# Mutating a nanobody against a Hymenobacter thioredoxin domain-containing protein

The starting design is a nanobody modelled against a thioredoxin domain-containing protein from Hymenobacter. Its CDR2 lies along a target strand, while CDR3 reaches toward neighboring helices. All structures and binding outcomes here are computed, and none is measured.

Target: MKIIDTNDEGLRTLIHDYPRVLAKFTSSNCPICELLAPPFERFALDTTYQTTAFLRLDASENPVARKMMDTKVAPFFVSYCRGQLVECDTLRTEEEVLQMLRQLQGCTDTAAVPV

Starting nanobody: QVQLQESGGGLVQPGGSLRLSCAASGLTSGSNLMSWYRQAPGKERELVATTFFLSGSTQYADSVKGRFTISRDNAKNTVSLQMNSLKPEDTAVYYCNLKNFYDLDFVEYWGQGTQVTVSS

Folding the sequences together gives this model.
Amino acid sequence: MKIIDTNDEGLRTLIHDYPRVLAKFTSSNCPICELLAPPFERFALDTTYQTTAFLRLDASENPVARKMMDTKVAPFFVSYCRGQLVECDTLRTEEEVLQMLRQLQGCTDTAAVPV
Amino acid sequence: QVQLQESGGGLVQPGGSLRLSCAASGLTSGSNLMSWYRQAPGKERELVATTFFLSGSTQYADSVKGRFTISRDNAKNTVSLQMNSLKPEDTAVYYCNLKNFYDLDFVEYWGQGTQVTVSS
Repeated sequence: MKIIDTNDEGLRTLIHDYPRVLAKFTSSNCPICELLAPPFERFALDTTYQTTAFLRLDASENPVARKMMDTKVAPFFVSYCRGQLVECDTLRTEEEVLQMLRQLQGCTDTAAVPV
Repeated sequence: QVQLQESGGGLVQPGGSLRLSCAASGLTSGSNLMSWYRQAPGKERELVATTFFLSGSTQYADSVKGRFTISRDNAKNTVSLQMNSLKPEDTAVYYCNLKNFYDLDFVEYWGQGTQVTVSS
């Protein structure tokens, strides 16, 4: 699935349109955002994740996204299962993104995420 | 109407331990996470630890990894911070924080804080 460039309003809708959502919040002057752009695109096109929507937002133009980041810096990743927040964090490596994505894949229609 | 009440702060010697608790009341349904923040005099408030209600995942600041453990009481919306091997640098007011993400109607709540002092 192609990455969807969106904003606060779009994110609010898209987290309900797909069973799983992984959103990446970016900023200007963010070398790690650039380093993670190719693996993020590769994961989005990987058929393993075909039911997961991959979103990208510019945090500098999206006040809600900025609030979600709190004191953390870009690139900031947020995962949703059936419209509910699973996890969010600044991630610095491809392996860290893959770990968050694997956790998100545990979200199924028949299984609750452990509390 | 959401209220957060911290407890468990105090004075402790270096190398000692404390357990902080945060009781949440008035919660509504939605995506929740709870965090501990701390603020030392003259410094910015910093994130210490986070727990996510849905996944149970935990996150820690590098300065506290291996020494602090955040945990959630399954019976109630109570979150604890076990602080071991305390150092003078851990001296701060510790705040409980709740974030609720319901359809991205982001809402944030803060407790009043509890003082932790690590001094010989």

Numbering is sequential along each chain rather than by antibody convention. Each step mutates the baseline, the best binder so far, and is compared with it.

## L33W+K99Y

Q: Binder Leu33 (CDR1) and Lys99 (CDR3) only graze target Leu85 and Asp70, respectively. Would L33W+K99Y leave binding unaffected?

A: No, predicted binding drops sharply, and no reliable pose emerges. There may be too little room for one or both rings.

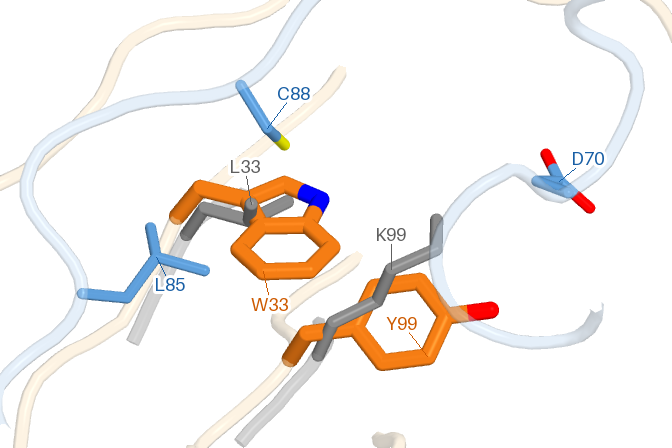
L33W+K99Y near target Asp70, Leu85 and Cys88, with old side chains gray, new ones orange and target residues blue. Each close-up shows one of several predicted models, with close polar atoms joined by dashes; a bond that most other predictions lack is treated as absent in the text.

## F52D

Q: Binder Phe52 (CDR2) rests on target Leu85, Glu87 and Cys88. Would binding be better or worse after F52D?

A: Far worse, the prediction says, with no convincing pose. Aspartate probably sacrifices the ring's packing while bringing negative charge near target Glu87.

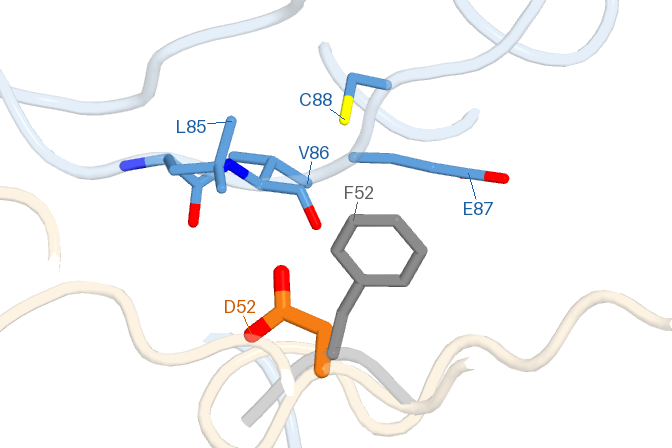
F52D, laid onto the earlier pose, by target Leu85 through Cys88.

## F52W+L54F+L104A

Q: Near binder Phe52, Leu54 touches target Gln84, Val86 and Val113. In CDR3, binder Leu104 contacts target Leu11, Arg12, Met68 and Tyr80. Does F52W+L54F+L104A retain less affinity?

A: Yes, far less is predicted, and the pose is uncertain. Crowding in CDR2 or a cavity left by alanine could be responsible.

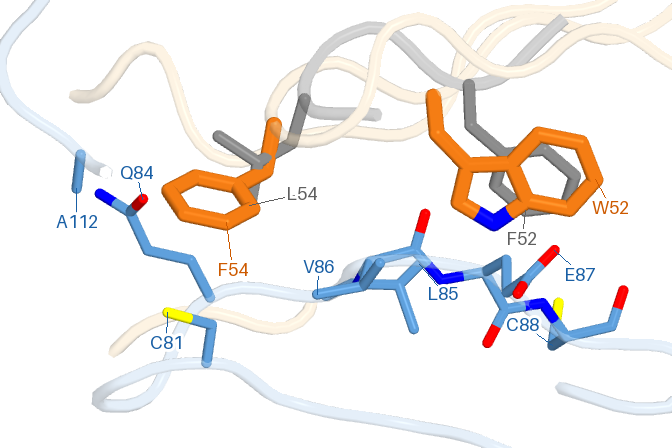
L54F and F52W by target Cys81 and Gln84 through Cys88.

## D103S

Q: Binder Asp103 (CDR3) hydrogen-bonds to target His16 and, through its backbone, Arg12. Does D103S qualify as an improvement?

A: It doesn't; predicted binding is flat. Serine makes no lasting contact, and the pose shifts, parting binder Ser31 from target Leu85. The aspartate's bonds seem dispensable.

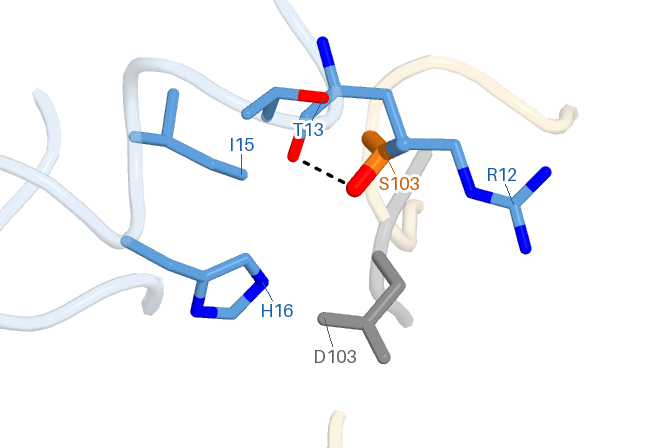
D103S near target Arg12, Ile15 and His16.

## S55N+F101L

Q: Binder Ser55 (CDR2) touches target Gln103 and bonds to the backbone of target Val86. Binder Phe101 (CDR3) meets target Met68 and Leu85. Is S55N+F101L a stronger or weaker candidate?

A: Neither; it is predicted to be equivalent. Asparagine keeps only its packing on target Val86, and leucine only target Met68, so the lost contacts seem minor.

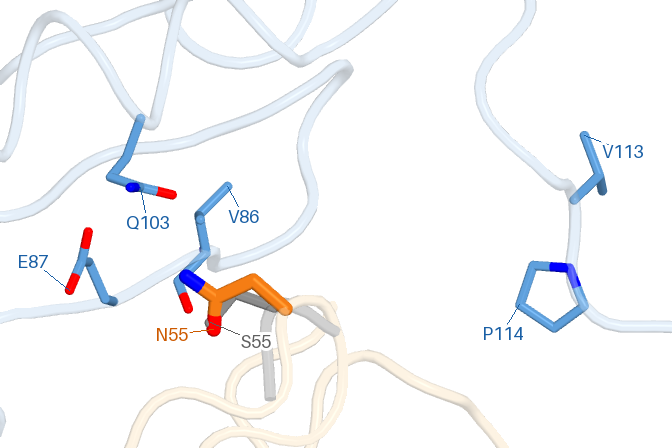
S55N near target Val86, Glu87 and Gln103.

## F101L

Q: Does F101L alone, replacing the ring against target Met68 and Leu85, bind more tightly or more loosely?

A: Neither; modelled binding is similar. Leucine still reaches target Met68, so a smaller hydrophobic group apparently suffices.

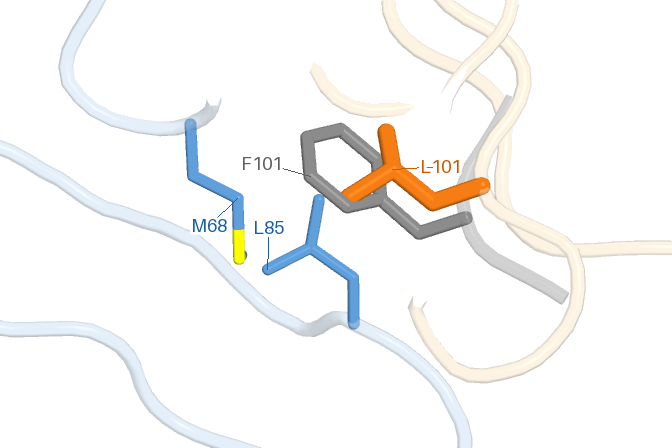
F101L beside target Met68 and Leu85.

## D103Y

Q: Would D103Y, replacing the aspartate bonded to target Arg12 and His16, leave binding unaffected?

A: No, predicted binding drops. Tyrosine finds no stable partner, and binder Leu104 loses target Tyr80. Since serine is tolerated, bulk is the likelier problem.

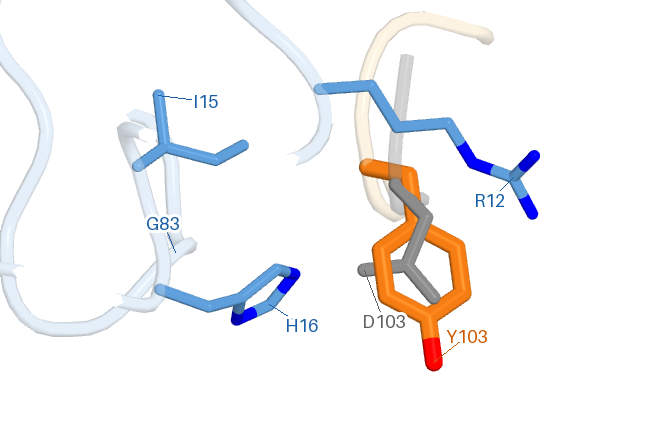
D103Y near target Arg12, Ile15 and His16.

## F52L+K99T

Q: Binder Phe52 covers target Leu85, Glu87 and Cys88, while binder Lys99 skims target Asp70. Is binding better or worse after F52L+K99T?

A: Much worse, by prediction. Leucine loses target Cys88 and threonine holds nothing, though a salt bridge forms between binder Glu108 and target Lys67. The missing ring is a plausible, unisolated cause.

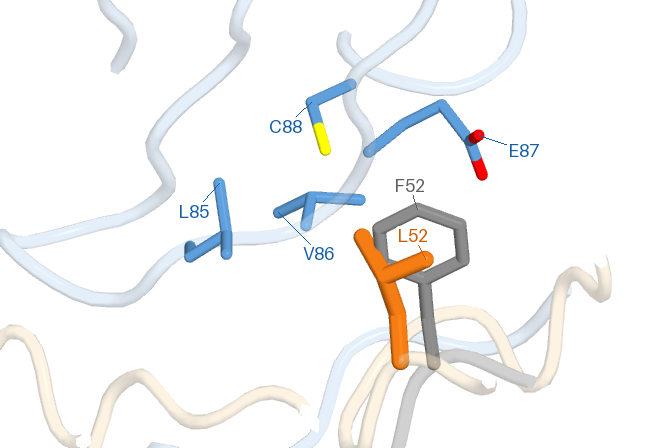
F52L against target Leu85 through Cys88.

## K99L+V107I+E108D

Q: In CDR3, Lys99 brushes target Asp70, Glu108 sits near that same negative charge, and Val107 has no steady contact. Does K99L+V107I+E108D retain less affinity?

A: No, predicted affinity is about the same. The pose shifts and none of the new residues engages the target, suggesting that these positions contribute little directly.

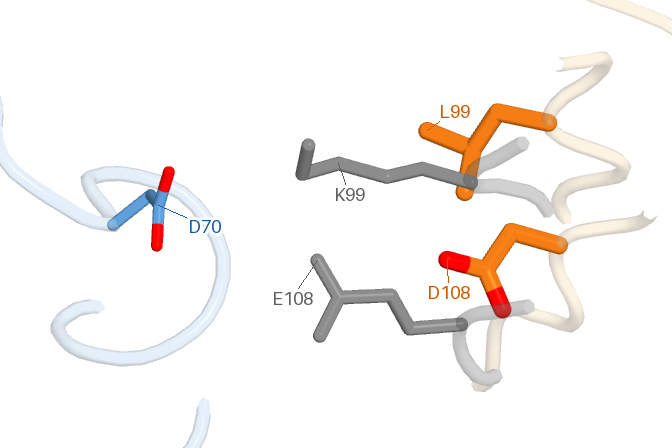
K99L and E108D near target Asp70.

## L54V+S57N+L104H

Q: In CDR2, Leu54 touches target Gln84, Val86 and Val113, while Ser57 rests on target Glu87 and bonds to target Gln103. Binder Leu104 sits among target Leu11, Arg12, Met68 and Tyr80. Does L54V+S57N+L104H qualify as an improvement?

A: It qualifies; predicted binding rises, making this the baseline. Valine meets target Gln84 and Leu85, and asparagine bonds to target Glu87 and Gln103. Histidine bonds to target Asp8 and packs against Leu11, Arg12 and Val64. The added polar pairings may help, but credit cannot be divided.

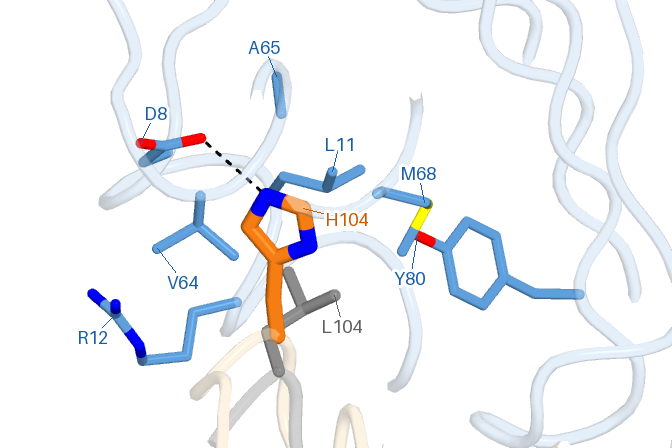
L104H among target Asp8, Leu11, Arg12 and Val64.

## V54I+H104L

Q: Binder Val54 touches target Gln84 and Leu85, and binder His104 bonds to target Asp8. Is V54I+H104L a stronger or weaker candidate?

A: Weaker, the prediction suggests. Isoleucine trades target Leu85 for Val86. Leucine cannot bond to target Asp8, which may matter, and binder Phe101 also loses target Val64.

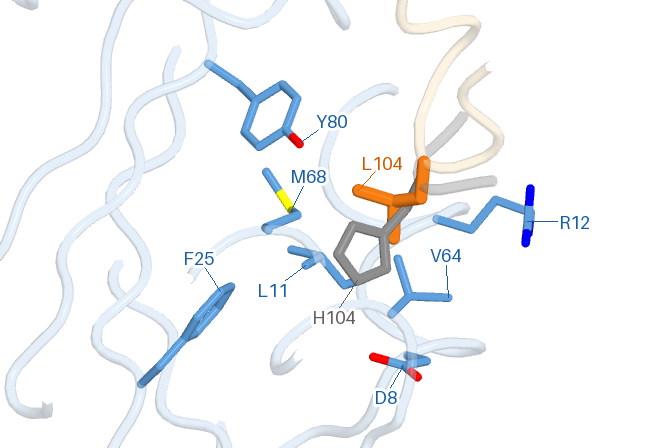
H104L near target Asp8, Leu11, Arg12 and Tyr80.

## S31V

Q: Binder Ser31 (CDR1) touches target Leu85 and bonds to its backbone. Does S31V bind more tightly or more loosely?

A: More tightly, as modelled, and it becomes the baseline. Valine has no persistent target contact, so the contacts do not explain the gain.

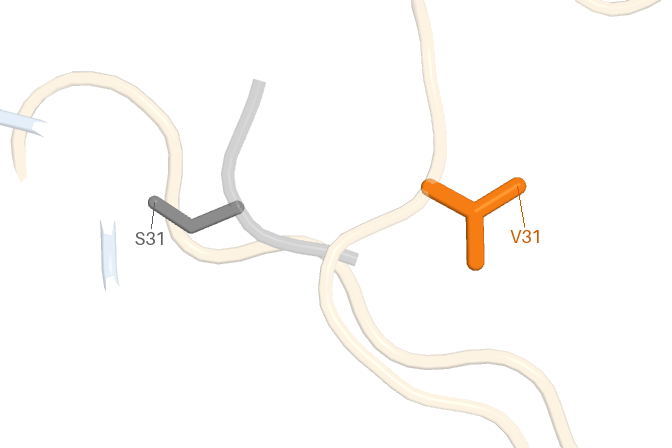
S31V, with the old binder laid onto the new pose and no target residue close enough to draw.

## F52V

Q: Binder Phe52 now spans target Leu85 through Cys88. Would F52V leave binding unaffected?

A: No, predicted binding falls steeply. Valine only skims the strand, the pose shifts, and binder Asn57 loses its bond to target Gln103. Hydrophobicity without the ring's reach seems insufficient.

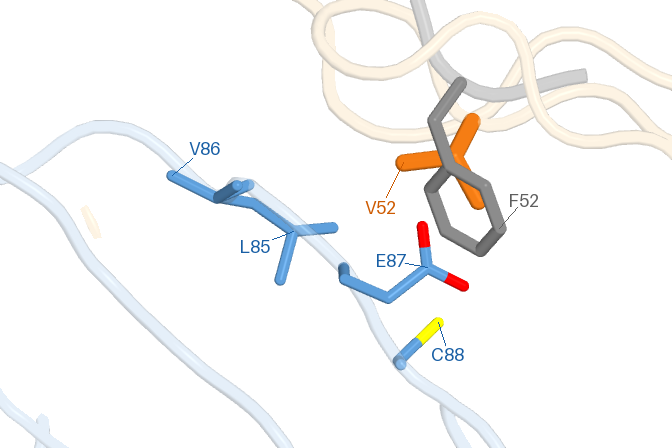
F52V beside target Leu85 through Cys88.

## V54R+N57S+H104L

Q: Binder Val54 grazes target Gln84 and Leu85, Asn57 bonds to target Glu87 and Gln103, and His104 bonds to target Asp8. Is binding better or worse after V54R+N57S+H104L?

A: Far worse, by prediction. Serine keeps asparagine's partners, and arginine bonds to target Gln84, but leucine again forfeits target Asp8. That loss or arginine's bulk and charge may be responsible.

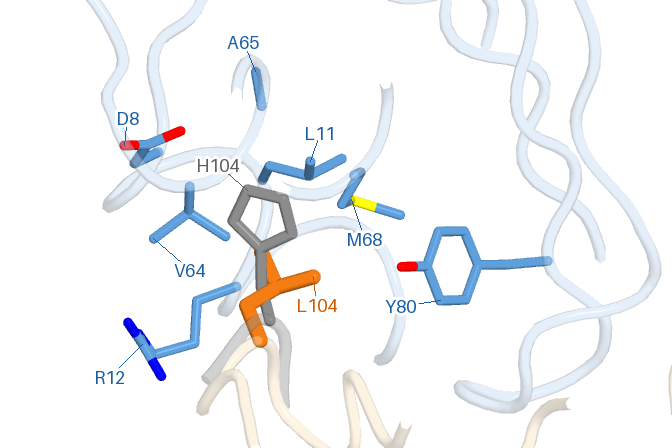
H104L among target Asp8, Leu11, Arg12 and Val64.

## F101Y

Q: Binder Phe101 now nestles against target Val64, Lys67 and Met68. Does F101Y retain less affinity?

A: Yes, much less is predicted. Tyrosine keeps target Met68 but exchanges Val64 and Lys67 for Leu85, which binder Phe52 loses. Since leucine is tolerated earlier, the hydroxyl probably fits this largely nonpolar site poorly.

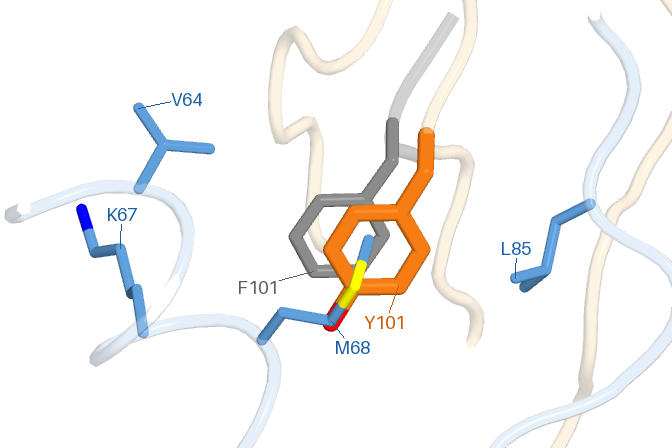
F101Y near target Val64, Lys67, Met68 and Leu85.

## S55W+F106Y

Q: Binder Ser55 touches target Val86 and bonds to its backbone, while binder Phe106 (CDR3) leans on target Lys67. Does S55W+F106Y qualify as an improvement?

A: It qualifies; predicted binding rises, giving a new baseline. Tyrosine keeps target Lys67, while tryptophan spreads across target Cys81, Val86, Gln103, Leu104, Gly106, Cys107 and Val113. Covering this largely nonpolar patch probably helps, though neither mutation is tested alone.

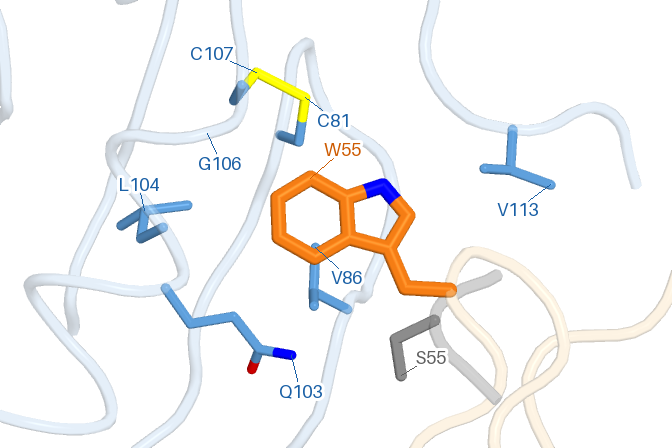
S55W among target Cys81, Val86, Gln103, Cys107 and Val113.

## F53S+V54M+H104Y

Q: Binder Phe53 (CDR2) has no regular target contact, Val54 touches target Gln84, and His104 bonds to target Asp8. Is F53S+V54M+H104Y a stronger or weaker candidate?

A: Much weaker, by prediction. Serine stays unengaged, and methionine adds target Cys81 and Val86. Tyrosine keeps the bond to target Asp8 and reaches Phe25, Ala65, Met68 and Tyr80. These richer contacts do not explain the decline; crowding or an altered CDR2 shape might.

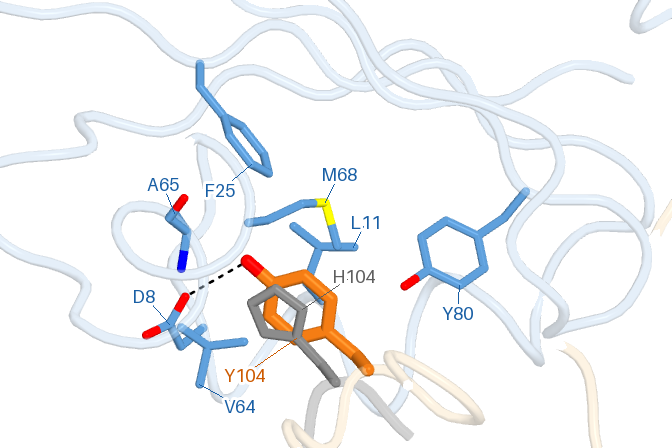
H104Y among target Asp8, Phe25, Ala65, Met68 and Tyr80.

## Y106K

Q: Binder Tyr106 leans on target Lys67. Does Y106K bind more tightly or more loosely?

A: More loosely, as modelled. Lysine finds no steady partner, perhaps repelled by target Lys67. Binder Tyr102 picks up target Asp8, but binder His104 loses it.

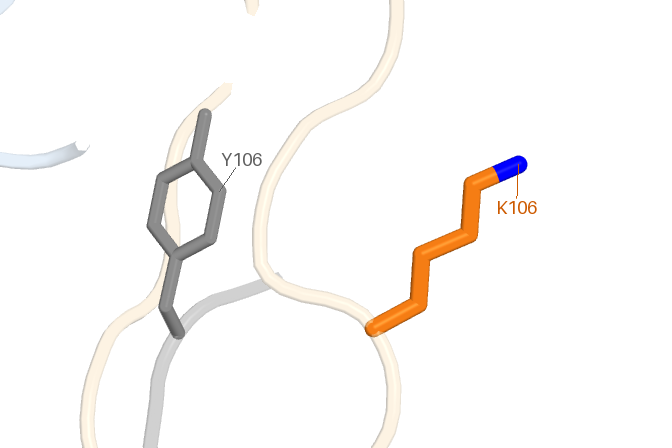
Y106K, with the old binder laid onto the new pose and no target residue close enough to draw.

## The final design

The best design carries S31V+L54V+S55W+S57N+L104H+F106Y. It is predicted to bind far better than the start, with a confidently modelled interface.

Final nanobody: QVQLQESGGGLVQPGGSLRLSCAASGLTSGVNLMSWYRQAPGKERELVATTFFVWGNTQYADSVKGRFTISRDNAKNTVSLQMNSLKPEDTAVYYCNLKNFYDHDYVEYWGQGTQVTVSS

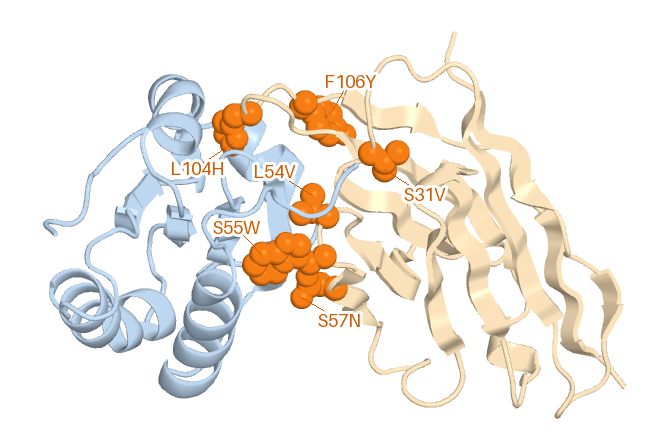
The final complex, with target pale blue, binder pale orange and side chains that differ from the start as orange spheres.

## What this target wants

Along the target strand from Leu85 to Cys88, the predictions favor phenylalanine at binder position 52; every variant replacing it fares far worse. They also favor a compact Val54, a broad Trp55 reaching the helix around target Gln103, and a polar Asn57, although these arrive in combinations. Binder Gln59 and framework Tyr37 supply further hydrogen bonds, and Val31 is preferred for unclear reasons.

In CDR3, the predictions favor a nonpolar residue at 101 against target Met68, a small one at 103, histidine at 104 paired with target Asp8, and an aromatic ring at 106 against target Lys67. They disfavor tyrosine at binder positions 101 and 103 and lysine at 106. Extra contacts alone do not guarantee better predicted binding.